# Mutating a nanobody against endoribonuclease L-PSP

The nanobody in this study covered a mostly helical surface of endoribonuclease L-PSP from Desulfovibrionaceae, where exposed phenylalanines and leucines lay among charged side chains, with loops along one edge. Every structure and binding outcome here came from a computer prediction, and none was measured in the lab.

Target sequence: MEFINSPECSEVIGPYSHCVKAGNTYYICGQVPFHPVSGQVVGATIKEQAFQTLFNLKLVLDAAGLDITDIAKTTVFLTSMDDFNDFNEVYAEFMGDHRPARLCLGASEIAHGCLLEMDAVAYKE

Starting nanobody: QLQLVESGGGLVQAGGSMRLSCAASRNIGKEIVGWHRQAPGKQRELVAKIFSSLTMYADSVKGRFTISRDNTKNTVYLQMNSLKVEDTAVYYCAAFDYRSDEDYWGQGTQVTVSS

The two are predicted to dock like this:
Amino acid sequence: MEFINSPECSEVIGPYSHCVKAGNTYYICGQVPFHPVSGQVVGATIKEQAFQTLFNLKLVLDAAGLDITDIAKTTVFLTSMDDFNDFNEVYAEFMGDHRPARLCLGASEIAHGCLLEMDAVAYKE
Amino acid sequence: QLQLVESGGGLVQAGGSMRLSCAASRNIGKEIVGWHRQAPGKQRELVAKIFSSLTMYADSVKGRFTISRDNTKNTVYLQMNSLKVEDTAVYYCAAFDYRSDEDYWGQGTQVTVSS
């Protein structure tokens, strides 16, 4: 397995990597709406936080040599399912015509009061 | 080093349209690029930002303004429709360098909306 870490992505502050490549499958760590340098939460609304979270996901994709169309699965946690439609609007814009498998669930709490966290699994031959 | 040059500002009547351009000196596909504005006596405020296909707008401009990009020209545009007198401001293009937490700013272009 190849463990992929990049100084261009948010700081790794625990026992995990930005991305783990196992064969042709890439496992991307959970992304939250942190500023990549300061670590502060960016945005007060779900749309603002989704924008930042998807930007952070793209930084990891770039570091791994992946495109958005290489994403096979996303897992999304929202602290309120009332935010689903607004989240989905930003997510759909990010994905364009791409349609990975997706799980989206409510969670009671996410680190630092974030409104969402999401990860991804990608595949590239 | 990144240089940003705004163009397309000027005088327009209320209800009119105008398109601003922000030309970058190099590829900015990895940066968040945005338009900000500063009205006389006011603080500078975000108008719109774009990254890849993702866009975000200030509530005051939603439905009237559209941000877009042309990566082949290293240029970001702000299409402003249904302009109001309160849209009068100096409009700045900015690019955020996510690696250094540095912002690059243009010199600004004046937009004046007359009633």

Residues are numbered sequentially along each chain, without an antibody numbering scheme.

At the start, all three of the binder's recognition loops met the target. In CDR1, Ile32 rested on target Phe51 and Phe55. In CDR2, Lys49, Phe51, Leu54 and Met56 gathered around target Phe51, while the binder's Ser53 and Thr55 hydrogen-bonded to target Glu93. CDR3 reached the target's loop residues Glu8, His35 and Val37. A script chose the mutations, building each candidate from the parent sequence, meaning the best design up to that point.

1. Variant Ile32Arg with Arg99Lys, modelled against the target, showed a loss in affinity. In the parent sequence, Ile32 in CDR1 lay against target Phe51 and Phe55, and Arg99 in CDR3 against target Glu8. The candidate could not be placed with confidence, so its contacts were unknown. Putting a charge on a hydrophobic patch seemed the likelier problem, though neither mutation was tested alone. The starting design remained the parent.

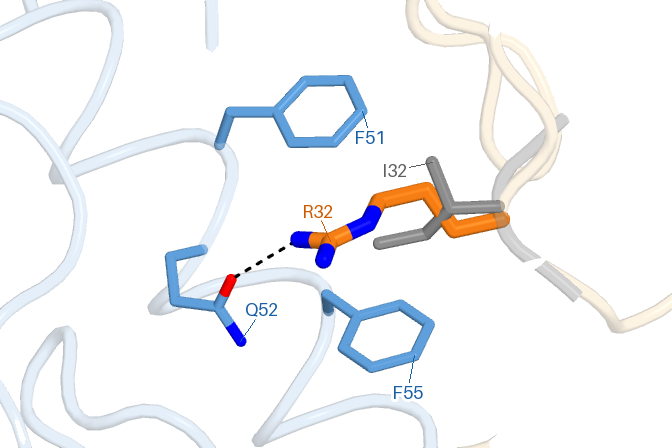
Ile32Arg, with the old side chain in gray, the new one in orange, and target Phe51, Gln52 and Phe55 in blue. Here and below, any dashes link polar atoms that lie close in one sampled model; the description keeps to bonds found in a majority of the models.

2. Lys30Arg was worth a look, because it left predicted binding about where it was. The CDR1 lysine had only grazed target Phe55, whereas the arginine formed a salt bridge with target Glu8. An exposed ion pair may gain little more than it costs to pull water away from the charges. The mutation was not kept.

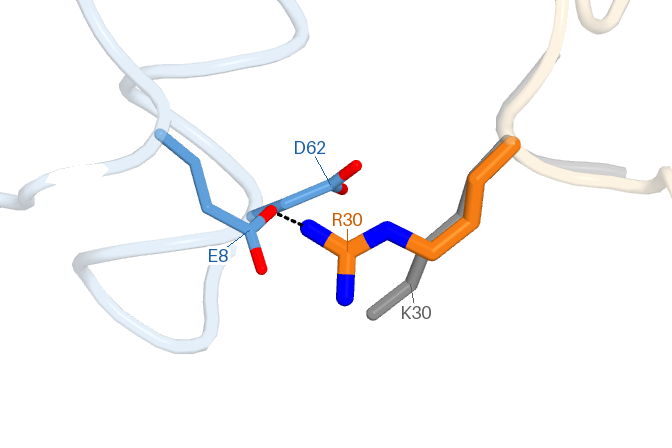
Lys30Arg with target Glu8 and Asp62.

3. The predicted affinity conferred by Lys49Val and Asp101Asn trailed far behind that of the parent sequence. Lys49 in CDR2 had leaned on target Phe51, and Asp101 in CDR3 had hydrogen-bonded to target His35 and touched Val37. No reliable pose emerged for the candidate. Valine lacks the reach of lysine and asparagine lacks the charge of aspartate, so either could have contributed. Both were dropped.

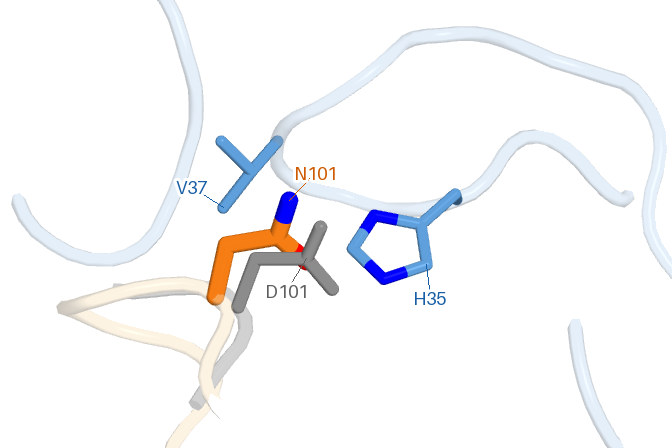
Asp101Asn with target His35 and Val37.

4. So, the Lys30Trp and Asp101Tyr variant versus the parent sequence: the variant was predicted to bind far more weakly. Large aromatic groups replaced a CDR1 lysine that skimmed target Phe55 and the CDR3 aspartate bonded to target His35. Their bulk may have been hard to accommodate, but the modelled complex was too uncertain to show it. The parent stayed.

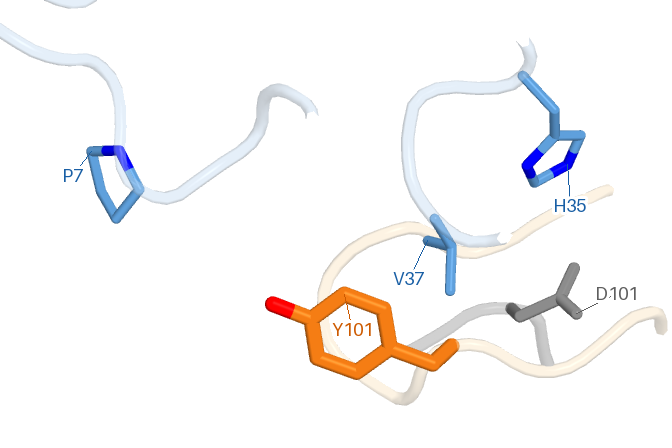
Asp101Tyr with target Pro7, His35 and Val37.

5. As a result of Ile50Trp and Met56Tyr, computed affinity decreased sharply. Both sat in CDR2, where Ile50 had scarcely reached target Phe51 and Met56 had lain across target Lys47, Glu48 and Phe51. The candidate had no trustworthy placement and was discarded. Tryptophan may have distorted the loop, or a rigid tyrosine may have fitted poorly where methionine could bend.

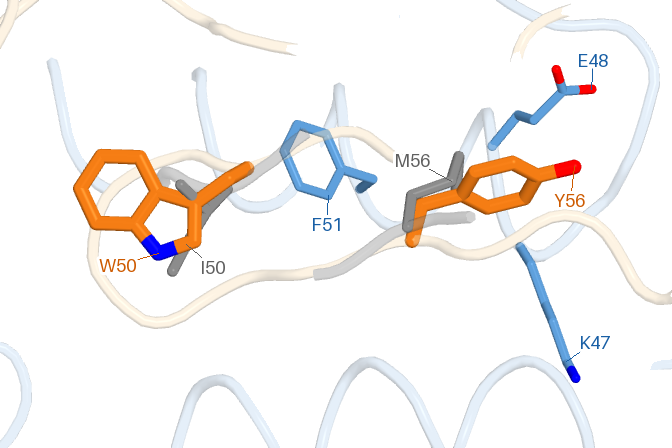
Met56Tyr and Ile50Trp with target Lys47, Glu48 and Phe51.

6. Variant Tyr98Phe, assessed against the target, gave a predicted loss in affinity. Removing the hydroxyl from this CDR3 residue removed its hydrogen bond to target Glu8. The ring still met target Glu8, Phe55 and Leu59, and the residue added contact with Pro36 and a backbone hydrogen bond to His35. Over in CDR2, however, Ser53 and the Thr55 backbone lost hydrogen bonds to target Glu93, and binder Leu54 left target Val90. A small change had apparently shifted the wider interface, and it was not retained.

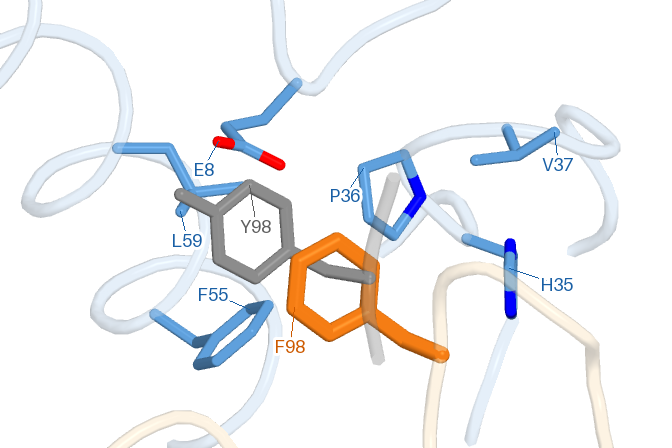
Tyr98Phe with target Glu8, His35, Pro36, Phe55 and Leu59.

7. Lys30Leu with Met56Val deserved a look, because the pair severely impaired predicted binding. Binder Lys30 had been marginal to the interface, while Met56 had covered target Lys47, Glu48 and Phe51. A short, branched valine might not span that surface, although there was no dependable pose to check this against. Neither mutation went forward.

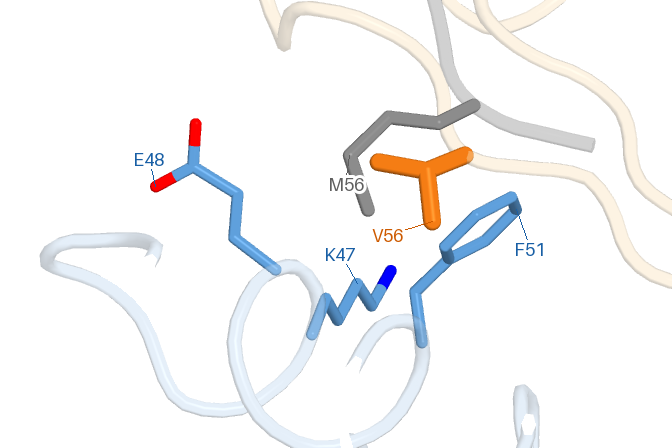
Met56Val with target Lys47, Glu48 and Phe51.

8. The modelled affinity conferred by Ile32Leu, Lys49Asn, Phe51Tyr and Phe96Asn fell far below that of the parent sequence. The first three binder positions had all touched target Phe51, and Phe96 in CDR3 had rested on target His35. Reshaping so much nonpolar contact while adding polar groups plausibly spoiled the fit. The candidate's position was unresolved, and it was rejected with no single mutation to blame.

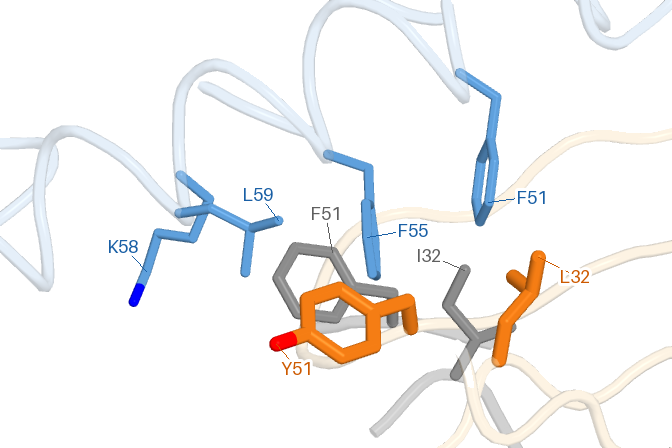
Binder mutations Phe51Tyr and Ile32Leu with target Phe51, Phe55, Lys58 and Leu59.

9. Set against the parent sequence, the variant with Lys30Trp, Leu54His, Thr55Lys and Met56Glu was predicted to bind far more weakly. Binder Leu54 had nestled among target Phe51, Leu54, Val90, Glu93 and Phe94, with binder Thr55 bonded to that same glutamate. Histidine brought polarity to a largely oily site, and a glutamate at binder position 56 could have repelled target Glu48. Without a credible pose these remained guesses, and the parent was unchanged.

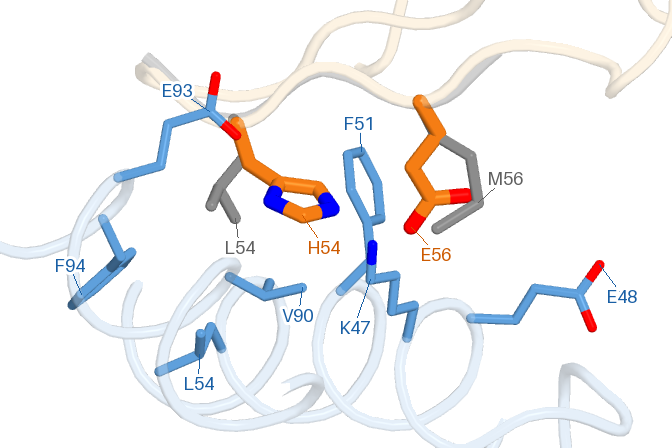
Leu54His and Met56Glu, laid onto the parent's pose, with target Lys47, Glu48, Phe51, Leu54, Val90, Glu93 and Phe94.

10. As a result of Met56Leu and Phe96Tyr, predicted affinity increased. In CDR2, leucine preserved methionine's contacts with target Lys47, Glu48 and Phe51. In CDR3, tyrosine kept a ring against target His35 and added a hydrogen bond to it. The gain could have come from that bond, from leucine having less flexibility to lose on binding, or from both. This candidate became the parent sequence.

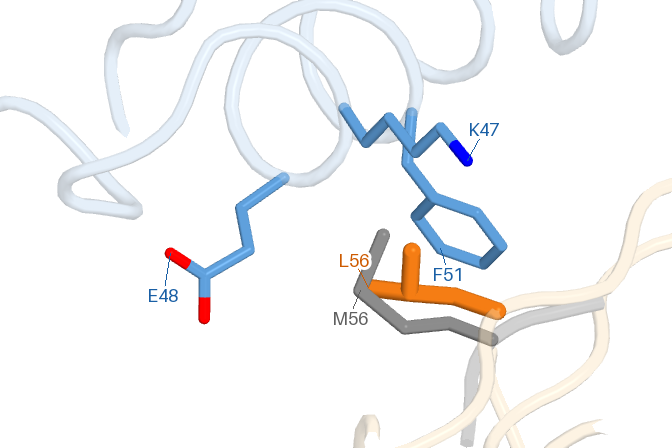
Met56Leu with target Lys47, Glu48 and Phe51.

11. Variant Leu56Tyr, modelled against the target, lost affinity. Tyrosine touched the same target residues as leucine, but its CDR2 neighbours gave ground: binder Phe51 parted from target Phe51, and binder Leu54 from target Val90 and Glu93. New contacts from binder Leu54 to target Phe55 and from binder Lys62 to target Glu89 evidently did not compensate. The larger ring probably displaced the loop, and leucine was kept.

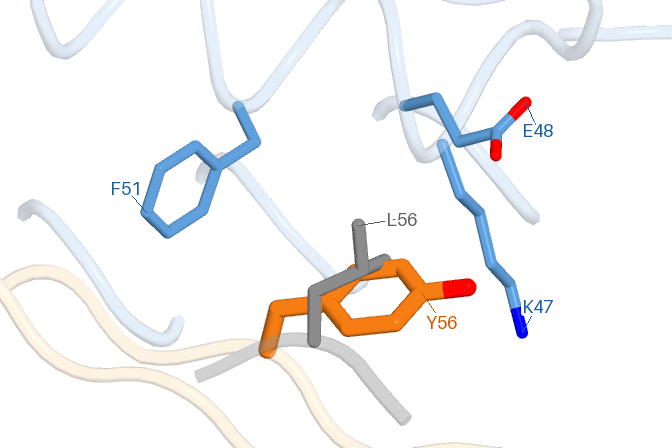
Leu56Tyr with target Lys47, Glu48 and Phe51.

12. Phe51Met with Leu56Tyr merited a look, because it greatly impaired computed binding. The binder's Phe51 had pressed against target Phe51, Phe55 and Lys58, and the candidate found no convincing arrangement on the target. Since Leu56Tyr alone had cost less, losing this CDR2 ring probably added to the damage, at least in this combination. The pair was set aside.

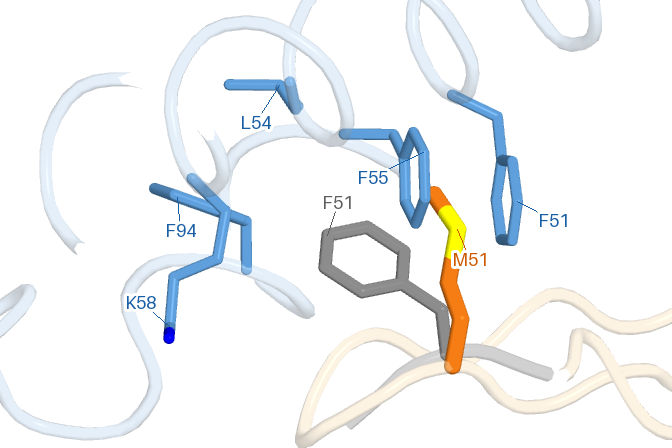
Binder mutation Phe51Met with target Phe51, Leu54, Phe55, Lys58 and Phe94.

13. The predicted affinity conferred by Tyr98Met and Arg99His roughly equalled that of the parent sequence. In this parent's CDR3, Tyr98 touched target Pro36 and Phe55, and Arg99 formed a salt bridge with target Glu8. Methionine kept the tyrosine's contacts and also reached target Glu8 and Leu59, while histidine made no lasting contact. Broader packing may have offset the lost ion pair. The parent was retained.

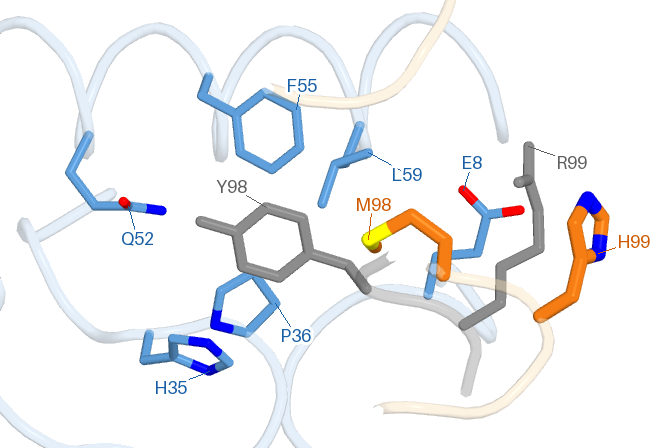
Tyr98Met and Arg99His with target Glu8, Pro36, Phe55 and Leu59.

14. So, the Ser52Asp variant versus the parent sequence: the variant was predicted to bind more tightly. The CDR2 serine had no persistent contact with the target, and the aspartate only brushed target Lys58. So faint a contact did not explain the gain, although opposite charges can attract without close packing. Ser52Asp was carried forward.

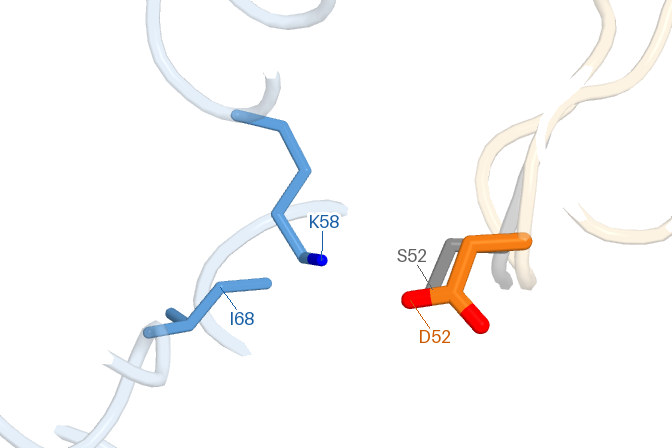
Ser52Asp with target Lys58 and Ile68.

15. As a result of Gly29Ile, Lys30Arg, Glu31Phe and Tyr98Trp, modelled affinity increased. In CDR1, positions 29 and 31 had no stable target contact before or after, but Arg30 replaced lysine's glancing contacts with salt bridges to target Glu8 and Asp62. In CDR3, Trp98 hydrogen-bonded to the backbone of target Glu8 and covered Pro36 as well as Phe55 and Leu59. Elsewhere, binder Asp52 paired with target Lys58, framework Asp59 paired with target Lys47, and binder Leu54 reached target Phe55, while binder Phe51 lost contact with target Phe51, Leu54 and Lys58. No one mutation could take the credit, especially as Lys30Arg alone had been neutral earlier. All four entered the parent sequence.

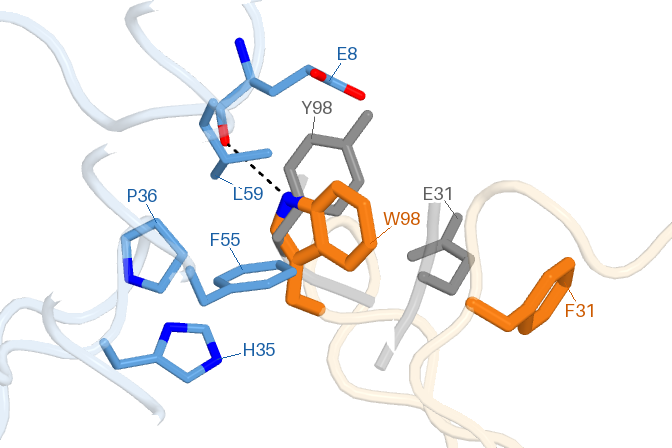
Tyr98Trp and Glu31Phe with target Glu8, His35, Pro36, Phe55 and Leu59.

16. Variant Arg30Tyr with Ser53Ala, assessed against the target, showed a predicted loss in affinity. Tyrosine gave up the CDR1 salt bridges to target Glu8 and Asp62 and found no steady partner. In CDR2, alanine skimmed target Ile68, Glu93 and Phe94 just as serine had. The missing positive charge was therefore the likelier cause, and the parent stood.

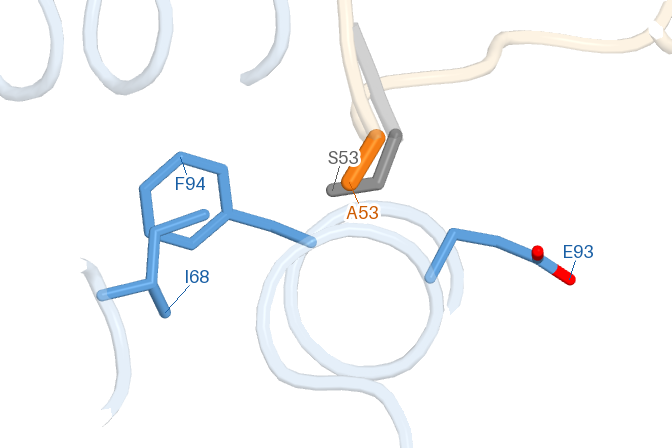
Ser53Ala with target Ile68, Glu93 and Phe94.

17. Ser53Arg with Trp98Tyr was worth a look, because it strongly impaired predicted binding. The CDR2 arginine extended serine's faint contacts to target Met95 and Gly96 without gaining a firm hold. The CDR3 tyrosine still covered target Pro36, Phe55 and Leu59 and hydrogen-bonded to Glu8. However, salt bridges vanished between binder Arg30 and target Asp62 and between binder Arg99 and target Glu8. Either mutation might have nudged the binder out of alignment, and neither was kept.

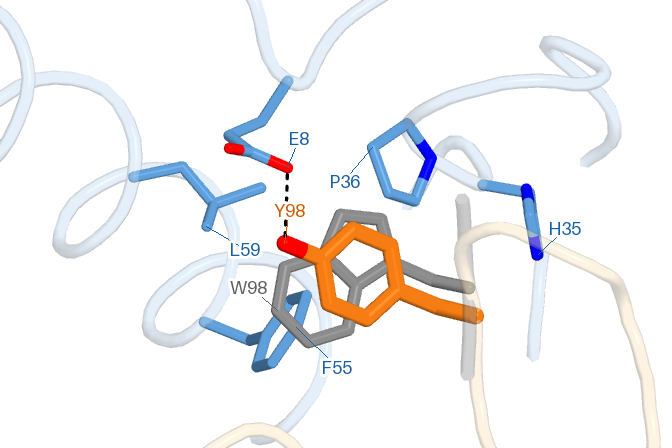
Trp98Tyr with target Glu8, His35, Pro36, Phe55 and Leu59.

18. The computed affinity conferred by Leu56Ile trailed that of the parent sequence. Isoleucine matches leucine in size but branches closer to the backbone. At this CDR2 position it held on to target Phe51 while trading Lys47 and Glu48 for Val90. Binder Arg30 also lost its salt bridge to target Asp62, as did binder Arg99 to target Glu8, suggesting that side-chain shape here affected how the whole nanobody sat. Leucine stayed.

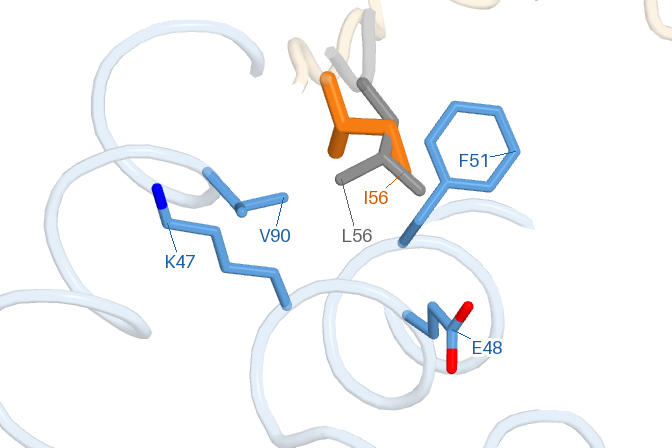
Leu56Ile with target Lys47, Glu48, Phe51 and Val90.

19. Compared with the parent sequence, the Thr55Ala and Tyr96Glu variant was predicted to bind far more weakly. Thr55 in CDR2 by then touched target Phe51, Val90 and Glu93 only lightly, and alanine lost just the Val90 contact. In CDR3, glutamate forfeited tyrosine's hydrogen bond to target His35 and made no stable replacement. Binder Arg30 also separated from target Glu8 and Asp62. Exchanging a ring for an acid looked the more disruptive change, but it was not isolated. Both were dropped.

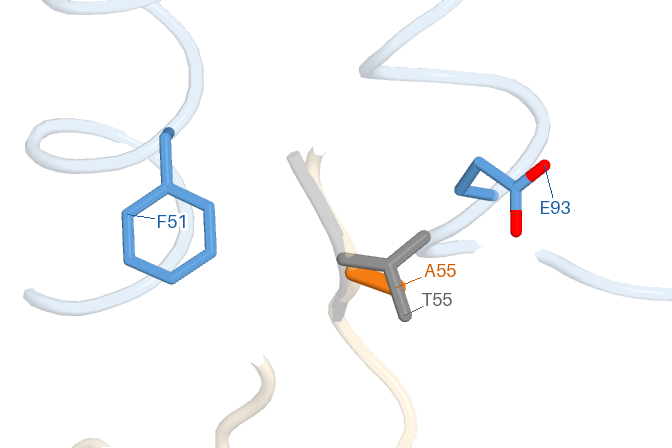
Thr55Ala with target Phe51 and Glu93.

The best design overall was candidate 15, which carried Gly29Ile, Lys30Arg, Glu31Phe, Ser52Asp, Met56Leu, Phe96Tyr and Tyr98Trp. It was predicted to bind far better than the starting nanobody, and its interface was modelled with confidence.

Final sequence: QLQLVESGGGLVQAGGSMRLSCAASRNIIRFIVGWHRQAPGKQRELVAKIFDSLTLYADSVKGRFTISRDNTKNTVYLQMNSLKVEDTAVYYCAAYDWRSDEDYWGQGTQVTVSS

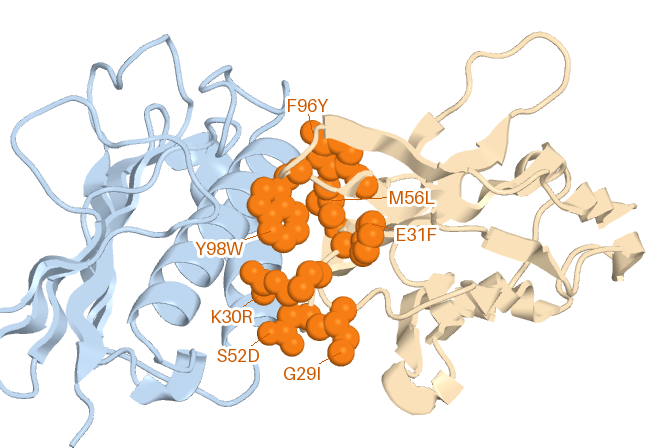
The whole final complex, with the target in pale blue, the binder in pale orange, and side chains that differ from the start as orange spheres.

For this target, the predictions favored nonpolar cover over Phe51 and Phe55, supplied by the binder's Ile32, Phe51, Leu54 and Leu56 and the long side chain of Lys49. Binder position 56 was sensitive to shape, with leucine preferred over both isoleucine and tyrosine. In CDR3, the favored design used aromatic residues that could also form hydrogen bonds: Tyr96 at target His35, and Trp98 over target Pro36, Phe55 and Leu59. Methionine at position 98 was tolerated in one combination, so a ring there may not be essential.

Around that centre, the predictions favored complementary charges. Binder Asp52, facing target Lys58, was the only gain traced to a single mutation. Binder Arg30 paired with target Glu8 and Asp62, binder Arg99 with target Glu8, and framework Asp59 and Lys62 with target Lys47 and Glu89, respectively. An added salt bridge alone did not guarantee a better prediction.

The models argued against putting charged or more polar residues at binder positions 32, 54 and 56, removing the rings at 51 and 96, and replacing Lys49 or Asp101, though all of that evidence came from combined mutations. They favored keeping the hydrophobic centre closely fitted while matching the charges and hydrogen-bonding groups along its rim.